# Designing a minibinder for a bacterial methyltransferase

The target is a bacterial methylated-DNA--protein-cysteine methyltransferase.

Target sequence: MQYTSYYHSPIGELFLAAQEDHLTGAWFEGQKYFAHNLSEKTEEKEIPLFKDVKKWLSIYFSGKEPDFTIPLLLTGSDFQKKVWKILCSIPYGQTMTYGEIAKQVAAQKGIPHMSAQAVGNAVGHNKISIFVPCHRVVGVKGNLTGYAGGIDKKIKLLTLEHINMDSFFIP

Starting binder sequence: MSERLRKLESELFDAAEAASATGSKEAIKKFEEVFEKLRKEAEKYSDDPRVREEYEDLKRMYEGLMAELRQ

Every structure and binding effect here is a computer prediction, not a measurement.

## Charged contacts and their neighbors

Q: What happens with E to L at position 17 and D to R at position 57 of the binder?

A: A large predicted loss. E17 originally forms salt bridges with target K82 and K109, and D57 with target K32. The candidate has no reliable pose, but removing one acid and reversing the other's charge probably spoils the match with these lysines.

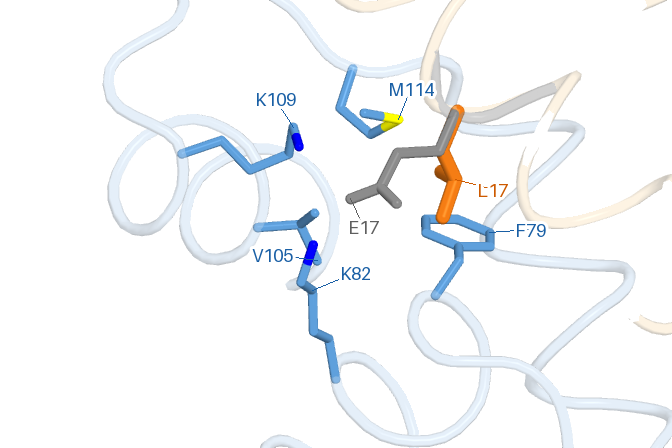
E to L at position 17, overlaid on the earlier pose, with the old side chain gray, the new orange, and target F79, K82 and K109 blue. The close-ups each come from a single predicted structure, whose polar contacts are dashed; the discussion ignores those that don't recur across predictions.

Q: How about D to E at position 14 with R to Q at position 50?

A: The candidate is less likely to bind, by the model. D14 hydrogen-bonds to the backbone of target D78 and F79, while R50 only grazes target F34. A longer acid may fit that backbone poorly, though the new placement is uncertain.

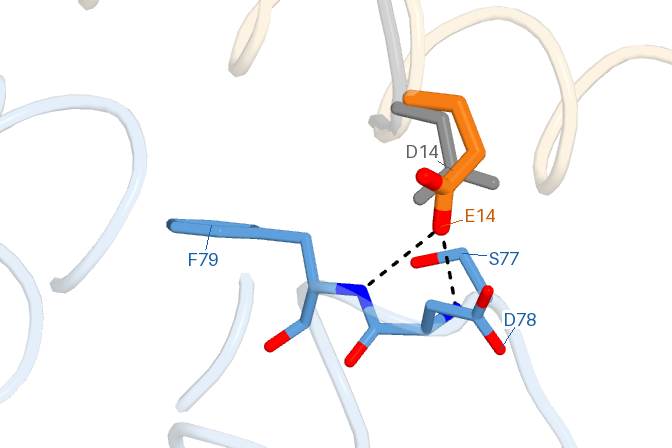
D to E at position 14, near target S77, D78 and F79.

Q: What about E to Y at position 9 and L to Q at position 65?

A: The pair is predicted to destabilize the complex. Both original residues make only marginal contact and no dependable pose emerges, so the cause is unclear.

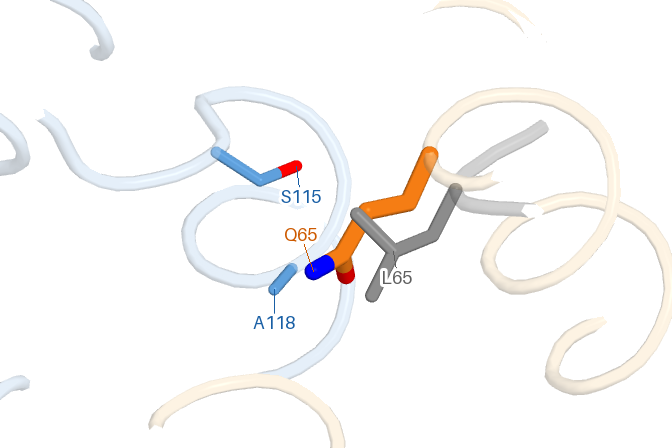
L to Q at position 65, near target S115 and A118.

## Helix 1 and the target's loops

Q: What follows from R to E at position 6 and A to K at position 21?

A: A predicted loss. R6 rests against target H36, and A21 against target I111. The model cannot settle the candidate's position, though a lysine near target K109 might be repelled.

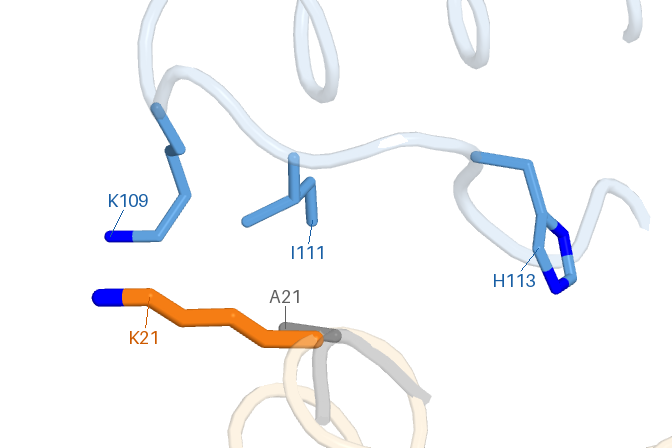
A to K at position 21, near target K109, I111 and H113.

Q: And R to L at position 6 with S to N at position 10?

A: A large predicted gain makes this the running best. L6 lies against target N37, where R6 met target H36. N10 keeps serine's contact with target S77, hydrogen-bonds to its backbone and reaches target G76. The longer amide may suit this loop, but either swap could be responsible.

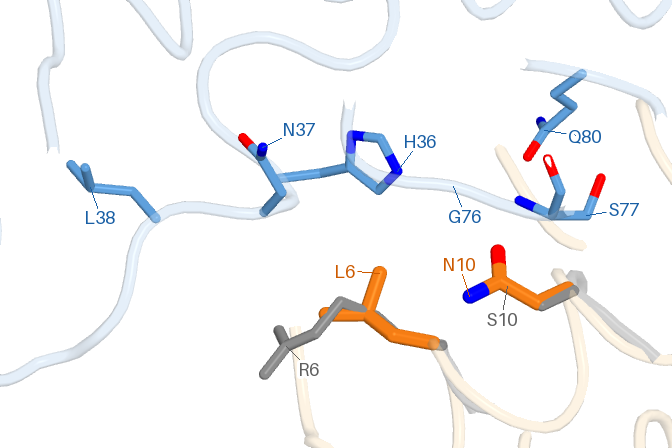
S to N at position 10 and R to L at position 6, near target H36, N37, G76 and S77.

## Helix 3 against target Y33, N121 and H125

Q: What do R to E at position 4 and E to L at position 54 do?

A: They are predicted to stabilize the complex, and both carry forward. Position 4 has no lasting contact either way. L54 gives up glutamate's hydrogen bond to target H125 but stays against target Y33, whose ring plausibly suits a nonpolar neighbor. Elsewhere, hydrogen bonds to target S77 and Q117 appear, and one to target S115 goes.

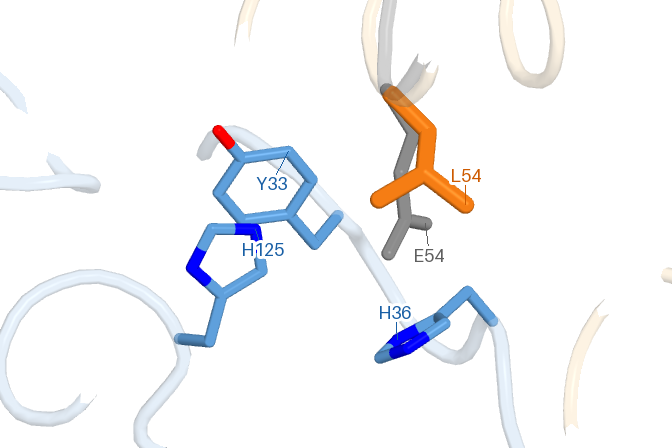
E to L at position 54, near target Y33, H36 and H125.

Q: How do L to K at position 58 and G to A at position 64 fare?

A: Binding is much less likely, by the model. K58 hydrogen-bonds to target H125, which leucine only skimmed, but position 64 loses its backbone bond to target Q117, and L54 leaves target Y33. Those losses may outweigh the new bonding.

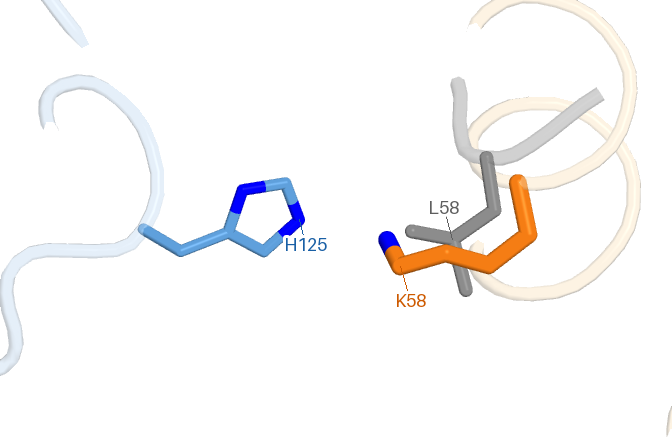
L to K at position 58, near target H125.

Q: What comes of L to Y at position 54 and M to F at position 61?

A: The predicted loss is large. F61 keeps methionine's contact with target N121 and adds target A118, but position 54 loses target Y33. Two new rings may be too bulky together.

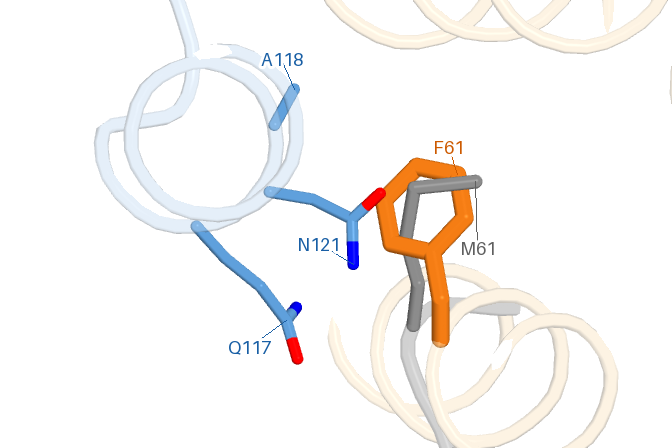
M to F at position 61, near target Q117, A118 and N121.

Q: What if L to Y at position 54 comes with N to F at position 10 instead?

A: Predicted binding is about unchanged, and the running best stays. Here Y54 keeps target Y33. F10 still lies against target G76 and S77 without asparagine's hydrogen bond, while binder E9 trades target H36 for Q80 and K127, perhaps compensating.

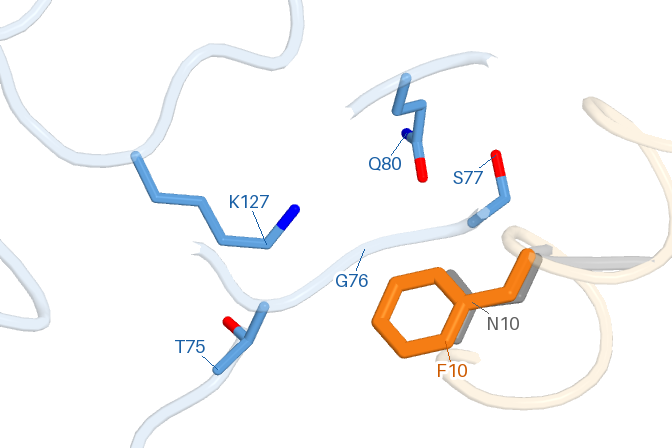
N to F at position 10, near target G76, S77, Q80 and K127.

## Outside the contact surface

Q: What is the effect of E to A at position 11 and K to E at position 37?

A: A predicted gain, giving a new running best. Neither position steadily touches the target before or after, so contacts do not explain it. Alanine's preference for helices might contribute.

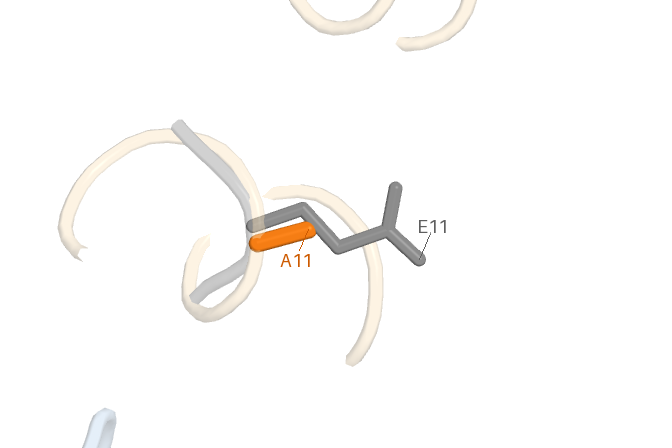
E to A at position 11, with no target residue close enough to draw.

## Around target S115 and S77

Q: What about S to A at position 20 and E to M at position 68?

A: These swaps are predicted to destabilize the complex greatly. Position 20 makes only glancing contact either way. Methionine loses E68's hydrogen bond to target S115, and G64's bond to target Q117 also disappears, suggesting this edge prefers polar partners.

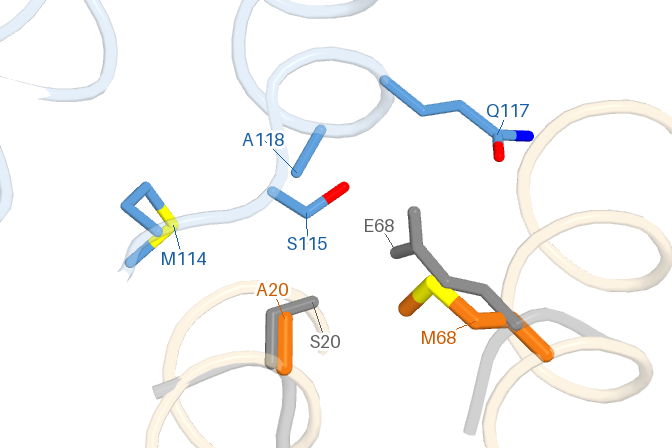
S to A at position 20 and E to M at position 68, near target M114, S115 and Q117.

Q: And L to E at position 58 with E to V at position 68?

A: Another large predicted loss. E58 gains hydrogen bonds to target N121 and H125, but V68 loses target S115, and contacts with target H36, N37 and Q117 drop out. Drawing a charge out of water at position 58 may cost more than its bonds repay.

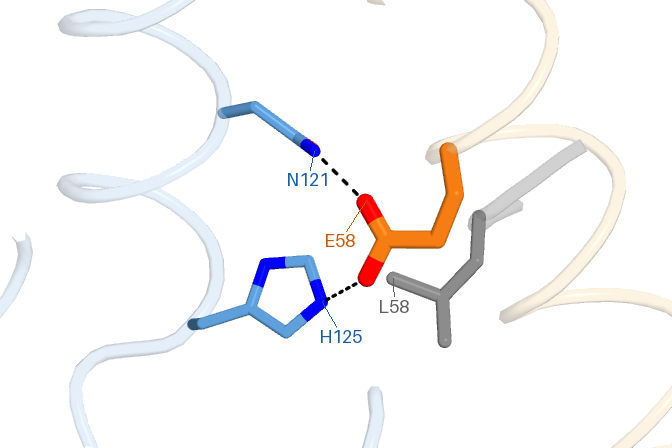
L to E at position 58, near target N121 and H125.

Q: What happens with N to I at position 10 and L to F at position 54?

A: By the model, this candidate is far less likely to bind. I10 touches target G76 and S77 but lacks the hydrogen bond, and F54 shifts from target Y33 to H36. Binder F13 and D14 lose packing against target F79 and D78 respectively, hinting at a disturbed helix 1 fit.

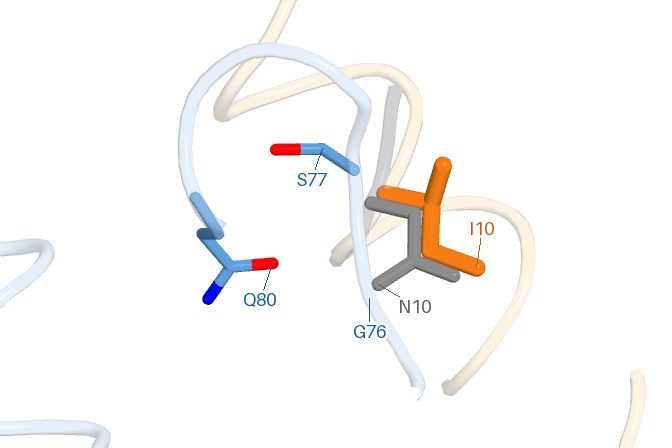
N to I at position 10, near target G76, S77 and Q80.

Q: How about N to V at position 10 and E to K at position 68?

A: A large predicted loss, with no trustworthy pose. The original side chains hydrogen-bond to target S77 and S115 respectively, so replacing both may loosen two attachment points at once.

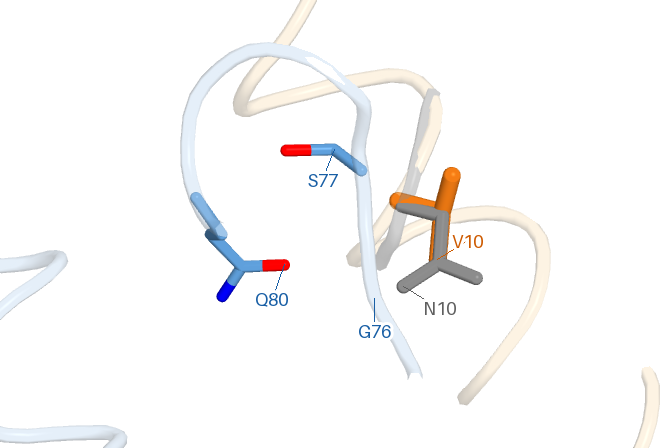
N to V at position 10, near target G76, S77 and Q80.

## The target loop at K32 and Y33

Q: What do Y to F at position 55 and D to E at position 57 do?

A: Predicted stability stays about level, and neither swap is kept. Position 55 remains off the interface. E57 preserves aspartate's salt bridge to target K32 and hydrogen bond to target Y33, so either acid seems workable.

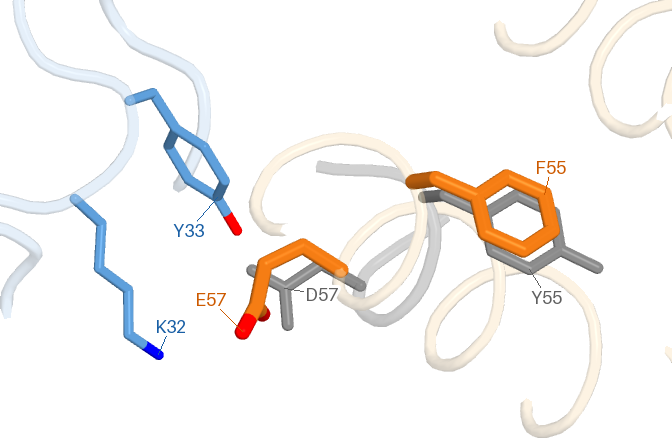
D to E at position 57 and Y to F at position 55, with target K32 and Y33.

Q: What if D to E at position 57 accompanies R to E at position 50?

A: This pair is predicted to destabilize the complex sharply. Position 50 loses its hydrogen bond to the backbone of target A35, and E57 keeps target Y33 but misses the K32 salt bridge. Since the previous candidate tolerates E57, suspicion falls on E50 or the combination.

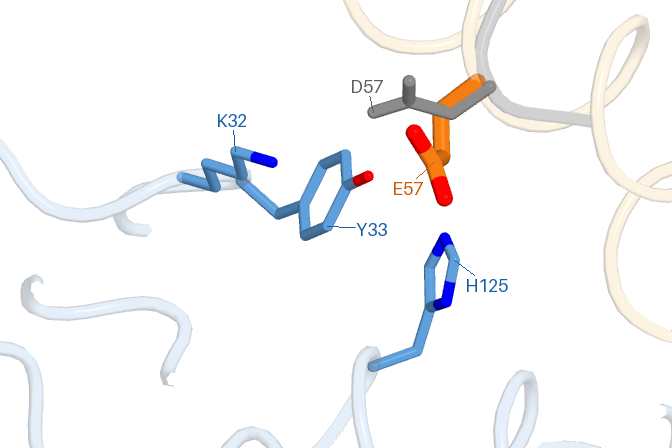
D to E at position 57, near target K32, Y33 and H125.

## Between the target's helices

Q: What follows from F to L at position 13 and G to T at position 64?

A: A large predicted loss. F13 nestles among target F79, Q80, N121, A122 and H125, whereas leucine retains only Q80, probably filling the space less well. T64 touches target Q117 without glycine's backbone bond, and neighboring binder L65 loses its packing.

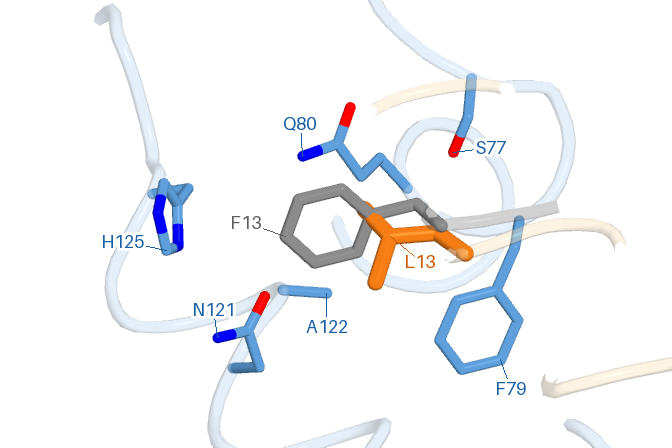
F to L at position 13, among target F79, Q80, N121, A122 and H125.

## The whole interface

The overall best design carries E4, L6, N10, A11, E37 and L54. It is a large predicted gain over the start, with a confidently modelled interface.

Final binder sequence: MSEELLKLENALFDAAEAASATGSKEAIKKFEEVFEELRKEAEKYSDDPRVRELYEDLKRMYEGLMAELRQ

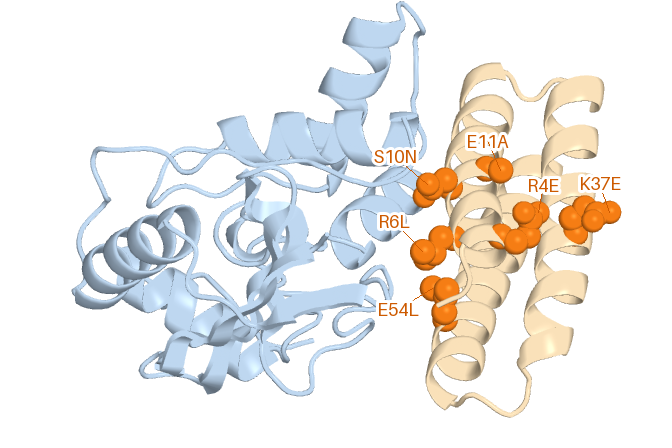
The final complex, with the target pale blue, the binder pale orange and side chains that differ from the start as orange spheres.

On binder helix 1, the predictions favor an aromatic F13 between the target's helices, a short D14 against the backbone of target D78 and F79, and an acidic E17 facing target K82 and K109. L6 and N10 are favored as a pair, though phenylalanine at position 10 is tolerated in one candidate.

On binder helix 3, they favor R50 by the backbone of target A35, leucine at 54 against target Y33, and an acid at 57 for target K32. A flexible M61, a tiny G64 and a polar E68 complete the face.

Because every swap comes paired, the cautions are tentative. The predictions disfavor removing the lysine-facing acids, shrinking F13, enlarging G64, replacing E68, putting a charge at position 58, or placing beta-branched isoleucine or valine at position 10.